# Mutating an antibody Fv against SH3 domain-binding glutamic acid-rich-like protein 3

Our target is SH3 domain-binding glutamic acid-rich-like protein 3, from teleost fish: MAILRHFPLKQQQSQIFSFLDSKKIKYQAVDITQGPSGKEEMRKKAGNPTALPPQIFNGDKYCGDFSAFYEAVEAGKGEAFFKL

Here is our starting Fv, with each chain numbered sequentially: VH: EVQLVQSGAEVKKPGASVKVSCKASGYTFTTHAMHWVRQAPGQGLEWIGYIRPFDGKTTYRRKFQGRVTMTADTSTSTVYMELSSLRSEDTAVYYCARLLSPLNFEDGLVYWGQGTLVTVSS VL: DVQVTQSPSSLSASVGDRVTITCRSSQSVNSSDDNNTISWYLHKPGKAPQLLIYEISKRASGVPDRFSGSGSGTDFTLTISSLQPEDFATYYCQQKYSRFYTFGQGTKVEIK

Co-folded model of the target and the binder:
């Protein structure tokens, strides 16, 4: 599972990490600013050319963005969101 | 030290609109949805809806759909609730309210604004 | 829309009495389901509502032990084990179902 990060959206990333920690779900944070194609690769894997970090994946499965994560947690489906 | 401070009382005529503000402090404004609840004289509490300040998405009780608009201004940490086509039965105290944690939606509404009296009369 | 009905609508009681207020929902609450729960609030005129109980039975911070919540399915109860002078107020249950919230009509607890 990989979580992509963009500097201006740092608070949203922290909320995702806090949720995962509270559920004891292991994750990997991938900083898209650490490589020349990180943002392009994130958008390609999300299937959305205008996607902004964070974007959440389970392997090759796209889970969603912060808004989709929040909505899933809001509806009581937070663990299901990560397609474990 | 979470504080929700609302705008002052309003008197409006039927058919007008009212816009009530709720200024938040003591936490990161974009981390929590802001709820609105009202109580008309002699009536019970009535949930209106909420807004997510980080993306502006709203959920409204069906009764208010089409008459209520909630917005957020992240630069001032302020949420607004606008109610249009006012009727006398919209006379109520309007509260903004917030859950305890950003991601546990079963926590209930712990922090409340002081309330804003909106009076609709001829 | 979920409908939530409280019983009784009002009651008279004395300091020291045990008070029980019930809440019935049109939509069953599953204790293992995050999208569905019951909370209880106290409300006095001129003051903002105060959360008493969340997640059916958990007391909010600072709420005295005399308040307790219980129930399952469609039937839920707020109990005040020994009524105090500050407990004369109107009590509301609230159900969260998915992203929607519904208050009951309220139960007014008056001094006898």
């Amino acid at each position: 599972m990989a979580i992509l990060r963009h500097f201006p959206l740092k608070q949203q990333q922290s909320q995702i990490f806090s949720f995962l920690d509270s559920k004891k779900i292991k994750y990997q944070a991938v900083d898209i600013t650490q490589g020349p194609s990180g943002k392009e690769e994130m958008r390609k894997k999300a299937g959305n050319p205008t996607a902004l970090p964070p974007q959440i994946f389970n392997g090759d499965k796209y889970c969603g963005d912060f808004s989709a994560f929040y909505e899933a947690v809001e509806a009581g489906k937070g663990e299901a969101f990560f397609k474990l | 030290e979470v504080q929700l401070v609302q705008s002052g009382a309003e008197v409006k005529k039927p058919g007008a609109s009212v816009k009530v503000s709720c200024k938040a402090s003591g936490y990161t404004f974009t981390t929590h949805a802001m709820h609105w609840v009202r109580q008309a004289p002699g009536q019970g509490l009535e949930w209106i809806g909420y807004i997510r300040p980080f993306d502006g998405k709203t959920t409204y009780r069906r009764k208010f759909q089409g008459r209520v608009t909630m917005t957020a201004d992240t630069s001032t940490s302020t949420v607004y609730m606008e109610l249009s086509s006012l009727r006398s039965e919209d006379t109520a105290v309007y509260y903004c309210a917030r859950l305890l944690s950003p991601l546990n939606f079963e926590d209930g509404l712990v922090y409340w604004g002081q309330g804003t009296l909106v009076t609709v009369s001829s | 829309d979920v409908q939530v009905t409280q019983s009784p609508s009002s009651l008279s009681a004395s300091v020291g009495d045990r008070v029980t207020i019930t809440c019935r929902s049109s939509q069953s609450v599953n204790s293992s389901d995050d999208n569905n729960t019951i909370s209880w609030y106290l409300h006095k005129p001129g003051k903002a509502p105060q959360l008493l109980i969340y997640e059916i039975s958990k007391r909010a911070s600072g709420v005295p032990d005399r308040f307790s919540g219980s129930g399952s399915g469609t039937d839920f109860t707020l109990t005040i084990s020994s009524l105090q002078p500050e407990d004369f107020a109107t009590y509301y249950c609230q159900q969260k179902y998915s992203r929607f919230y519904t208050f009951g009509q309220g139960t007014k607890v008056e001094i006898k």

Every complex we discuss is modelled, and every binding outcome is predicted rather than measured.

## 1. Heavy F105L

We begin with heavy F105L, whose predicted binding outlook is neutral. Heavy Phe105, in CDR-H3, lies against Tyr70, Val73 and Glu74 on a target helix, while the smaller leucine keeps only Glu74. Contacts come and go elsewhere, and a new salt bridge from heavy Lys57 to target Glu71 may help compensate. The starting design remains the parent sequence, our basis for comparison.

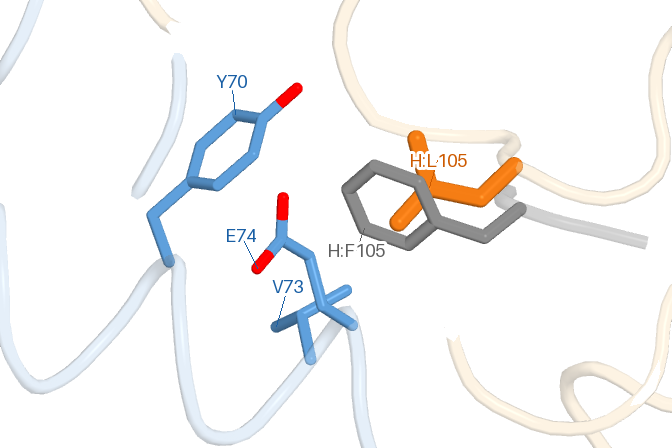
Heavy F105L, with the old side chain gray, the new one orange, and target Tyr70, Val73 and Glu74 blue. Dashes in these pictures mark polar contacts in a single prediction; the text counts only contacts that most of the models share.

## 2. Heavy Y50H, D55Y and K57Q

Set against the parent sequence, the variant with heavy Y50H, D55Y and K57Q is predicted to bind worse. In the parent's CDR-H2, Tyr50 hydrogen-bonds to target Glu74 and Asp55 to target Ser67, while Lys57 only grazes the helix. The variant cannot be placed reliably on the target, so we can only suspect that those bonds suffer. We keep the parent.

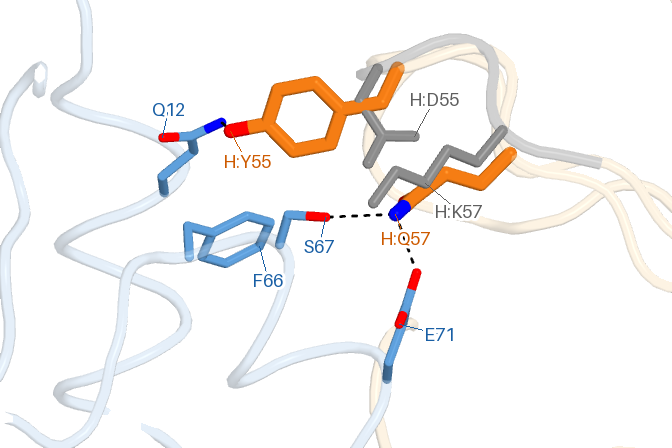
Heavy D55Y and K57Q beside target Phe66, Ser67 and Glu71.

## 3. Heavy T28V, R52M and F54V

With heavy T28V, R52M and F54V, the binder is predicted to lose a great deal of affinity. Look at what heavy Arg52 does in the parent: it forms salt bridges with target Glu71 and Glu74, hydrogen-bonds to Ser67 and leans on Tyr70. Heavy Phe54 covers target Phe66 and Tyr70, and heavy Thr28 meets target Gln11. Removing both a charge and a ring is plausibly costly, though there is no dependable model of this complex.

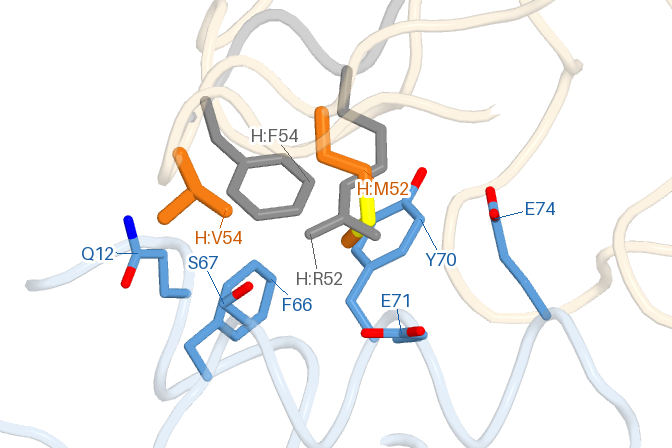
Heavy R52M and F54V with target Phe66, Tyr70, Glu71 and Glu74.

## 4. Heavy L103M

Heavy L103M is expected to leave the binder holding the target about as tightly. Leucine and methionine both rest against target Gln15, Phe69, Tyr70 and Val73, which suggests that this CDR-H3 position accepts either hydrophobic shape. Leucine stays.

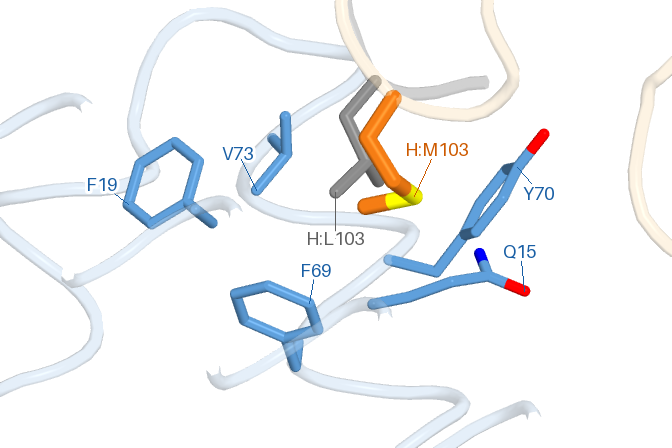
Heavy L103M among target Gln15, Phe69, Tyr70 and Val73.

## 5. Heavy Y50M, R52Y and F54N

For heavy Y50M, R52Y and F54N, the predicted outlook is strongly negative. The original residues supply a hydrogen bond to target Glu74, salt bridges to Glu71 and Glu74, and packing against Phe66 and Tyr70. Their replacements look poorly equipped for those jobs, but the model settles on no trustworthy arrangement, and we cannot divide the blame. The parent stands.

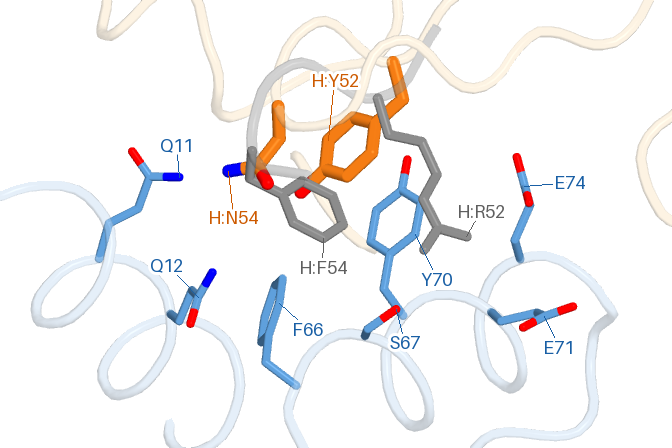
Heavy R52Y and F54N facing target Phe66, Tyr70, Glu71 and Glu74.

## 6. Heavy T31P and P102A

Now we compare heavy T31P plus P102A with the parent sequence, and computed binding is about equivalent. Heavy residue 31 meets target Gln15 either way, and heavy residue 102 stays at the fringe of Gln15 and Tyr70. Target Glu71 trades its salt bridge with light Arg99 for one with heavy Lys57. Neither mutation is kept.

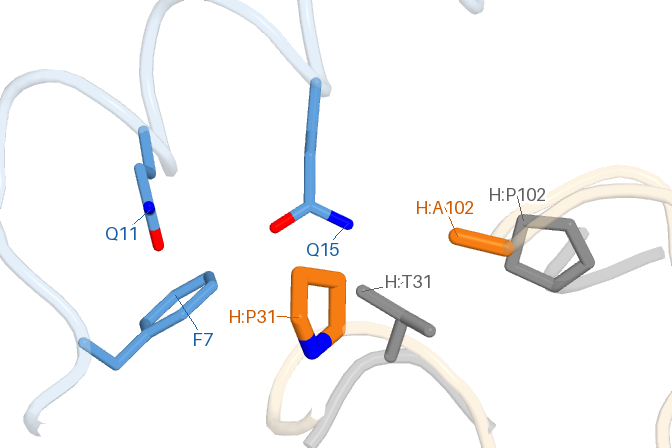
Heavy T31P and P102A near target Phe7, Gln11 and Gln15.

## 7. Heavy A33T

The heavy A33T variant gains predicted affinity. At this CDR-H1 position, alanine and threonine both merely brush target Tyr70. Elsewhere, heavy Lys57 replaces light Arg99 as a partner of target Glu71, light Arg99 reaches target Ala75, and heavy Leu103 leaves target Val73. These shifts offer no clear explanation. Heavy Thr33 joins the parent sequence.

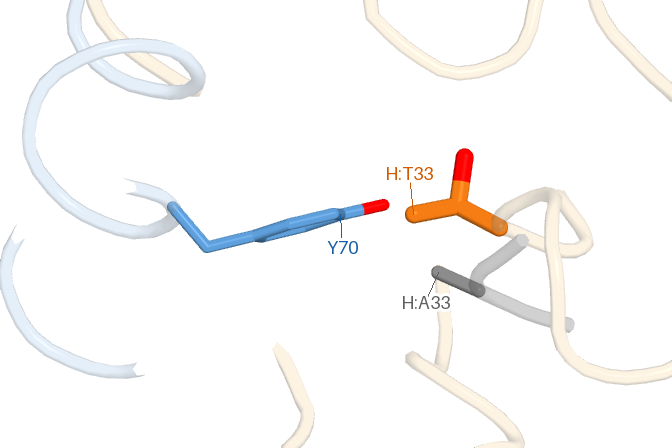
Heavy A33T next to target Tyr70.

## 8. Heavy T28A, T30Q and F54Y

Together, heavy T28A, T30Q and F54Y are expected to loosen binding. Heavy positions 28 and 30 lose their faint contact with target Gln11, and the ring at heavy 54 keeps target Phe66 but gives up Tyr70. Perhaps the added hydroxyl sits badly on this aromatic patch, though its effect is not isolated. We carry none of them forward.

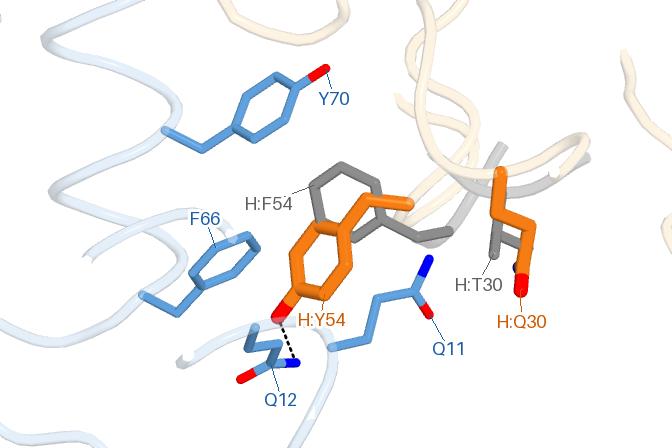
Heavy F54Y and T30Q with target Gln11, Phe66 and Tyr70.

## 9. Light D34G and N35G

For light D34G and N35G, the predicted outlook is positive. In CDR-L1, Asp34 and Asn35 both press against the target loop at Gly76, and Asp34 adds a backbone hydrogen bond. The glycines only skim target Ala75 and Gly76. Why might less contact help? Light Asp34 also sits near target Glu79, so removing it may relieve repulsion between like charges, and glycines may let the binder's loop relax. Both enter the parent sequence.

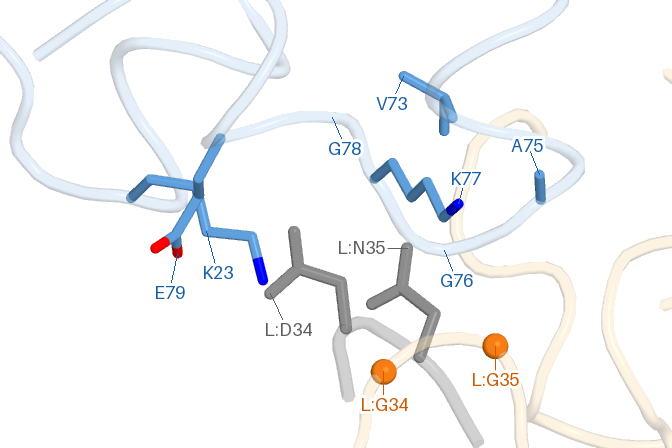
Light D34G and N35G beside target Ala75, Gly76 and Glu79.

## 10. Heavy T33A and F54W

Weighed against the parent sequence, heavy T33A with F54W is predicted to bind worse. In this parent, heavy Thr33 rests on target Tyr70, which alanine hardly reaches. Heavy Trp54 keeps target Tyr70 but loses Phe66, although the backbone of heavy Thr30 gains a hydrogen bond to target Gln11. Undoing variant 7 could itself account for the decline. The parent is unchanged.

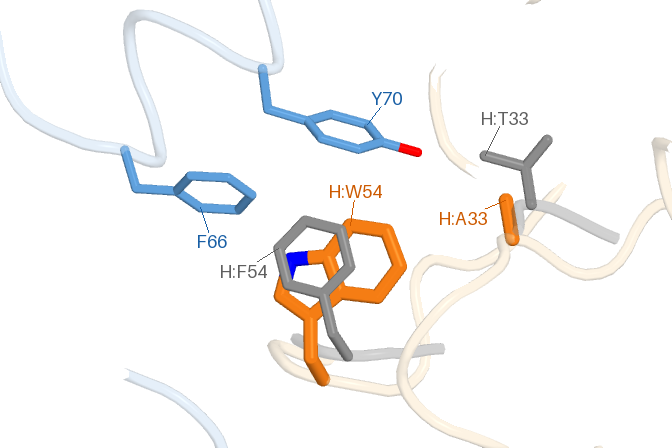
Heavy F54W and T33A against target Phe66 and Tyr70.

## 11. Heavy T33A, F54W and L99R

With heavy T33A, F54W and L99R, the binder makes a large gain in predicted affinity. Heavy Ala33 again has little contact with target Tyr70, and the heavy Thr30 backbone again bonds to target Gln11, but heavy Trp54 now covers both Phe66 and Tyr70.

Only heavy L99R separates this from variant 10, so it makes the difference in this background. Yet leucine has no steady target contact there, and arginine only grazes target Tyr70. Target Glu74 even loses its packing with heavy Tyr50 and its salt bridge with heavy Arg52. The arginine may act indirectly, shaping the loops or adding positive charge near an acidic helix. This variant becomes the parent sequence.

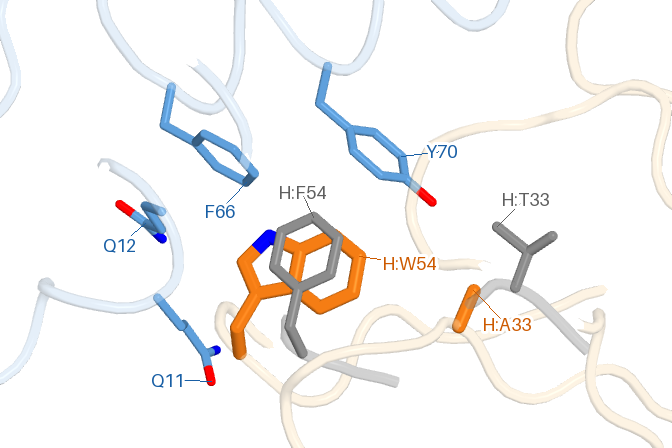
Heavy F54W and T33A alongside target Phe66 and Tyr70.

## 12. Heavy W54F

Heavy W54F is expected to leave the binder holding less tightly. Either ring contacts target Phe66 and Tyr70. With phenylalanine, however, heavy Thr30 loses both hydrogen bonds to target Gln11, while heavy Asp55 gains one to target Ser67. The larger ring may seat neighbouring CDR-H1 better, at least with heavy Arg99 present. We keep tryptophan.

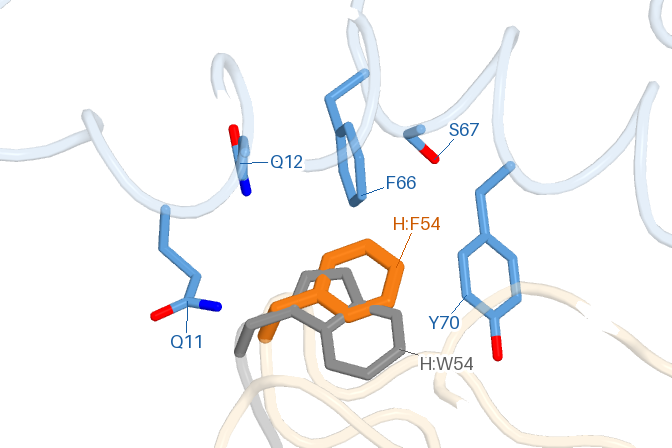
Heavy W54F with target Gln11, Phe66, Ser67 and Tyr70.

## 13. Heavy Y50E

The predicted outlook for heavy Y50E is negative. Heavy Tyr50 hydrogen-bonds to target Glu74, whereas glutamate loses that bond and scarcely meets target Tyr70. It also brings negative charge toward an acidic surface, which probably adds to the cost. Tyrosine stays.

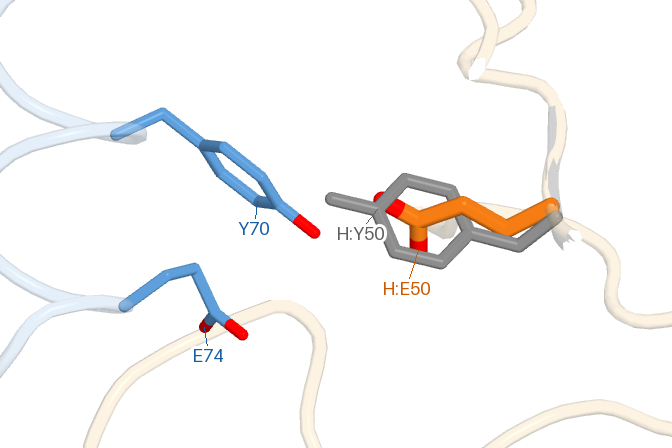
Heavy Y50E near target Tyr70 and Glu74.

## 14. Light G35E

When we compare light G35E with the parent sequence, its computed binding comes out worse. The glycine lies at the edge of target Glu74, Ala75 and Gly76, and glutamate makes firmer contact with Ala75. Charge repulsion or lost backbone freedom presumably outweighs that contact. We retain glycine.

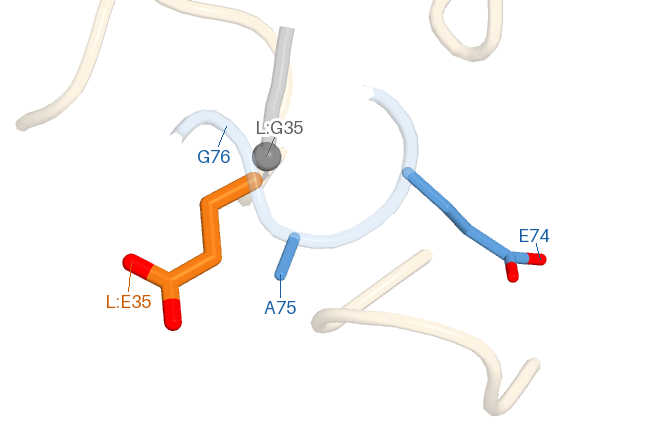
Light G35E beside target Glu74, Ala75 and Gly76.

## 15. Heavy W54F and F105L, light S98Y

The variant with heavy W54F, heavy F105L and light S98Y suffers a large loss of predicted affinity. Heavy Phe54 keeps both aromatic partners, but heavy Leu105 holds only target Val73, giving up Tyr70 and Glu74. Light Tyr98 settles against target Ala75 and Gly76, where serine makes little contact. Despite some new contacts elsewhere, hydrogen bonds from heavy Thr30 to target Gln11 and from light Lys96 to target Glu74 are lost. W54F alone costs less, so one or both other mutations probably contribute. The parent stands.

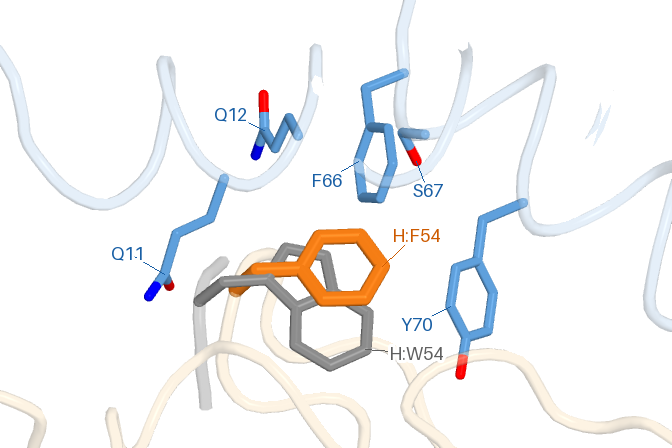
Heavy W54F among target Gln11, Phe66 and Tyr70.

## 16. Heavy T31S and W54F, light G34D

Heavy T31S, heavy W54F and light G34D are expected to leave binding far weaker. Heavy Thr31 rests on target Gln11, which serine only brushes, and heavy Thr30 loses a hydrogen bond to that same residue. Heavy Phe54 still meets target Phe66 and Tyr70. Light Asp34 restores a negative charge while hardly engaging the target loop. These changes may compound the cost of W54F, and we keep none.

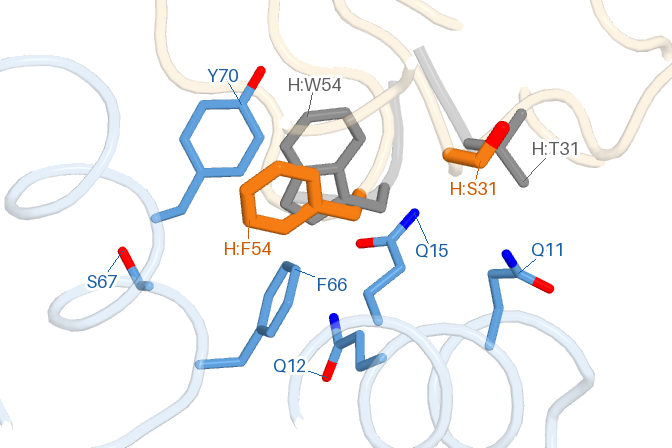
Heavy W54F and T31S with target Gln11, Gln15, Phe66 and Tyr70.

## What this target wants from a binder

Variant 11 ranks highest, with a confidently modelled interface and far better predicted binding than the start. It differs from the start by heavy F54W and L99R and light D34G and N35G: VH: EVQLVQSGAEVKKPGASVKVSCKASGYTFTTHAMHWVRQAPGQGLEWIGYIRPWDGKTTYRRKFQGRVTMTADTSTSTVYMELSSLRSEDTAVYYCARRLSPLNFEDGLVYWGQGTLVTVSS VL: DVQVTQSPSSLSASVGDRVTITCRSSQSVNSSDGGNTISWYLHKPGKAPQLLIYEISKRASGVPDRFSGSGSGTDFTLTISSLQPEDFATYYCQQKYSRFYTFGQGTKVEIK

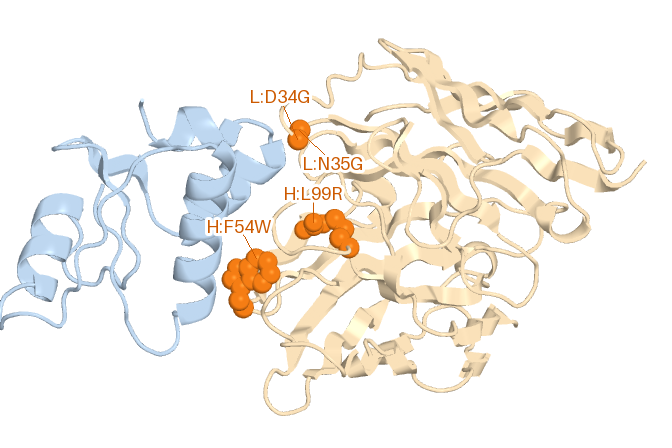
The whole complex, with the target pale blue, the binder pale orange and side chains that differ from the start as orange spheres.

So what do we take away? The predictions favor hydrophobic cover for the target helix around Phe66, Phe69, Tyr70 and Val73. That means tryptophan at heavy 54, accompanied by arginine at heavy 99, and leucine or methionine at heavy 103. Phenylalanine gives the broader contact at heavy 105, although leucine is tolerated in the starting background.

Around that patch, they favor polar and positive partners. Heavy Arg52 pairs with target Glu71 and, along with heavy Lys57, hydrogen-bonds to Ser67. Heavy Tyr50, light Lys96 and light Arg99 engage target Glu74, while heavy Thr30 and Thr31 hold target Gln11. Beside the target loop, glycines are preferred at light 34 and 35.

They disfavor acidic side chains at heavy 50, light 35 and probably light 34, as well as combinations that remove both the charge at heavy 52 and the ring at heavy 54. Against this acidic surface, an extra contact may not be worth the negative charge that comes with it.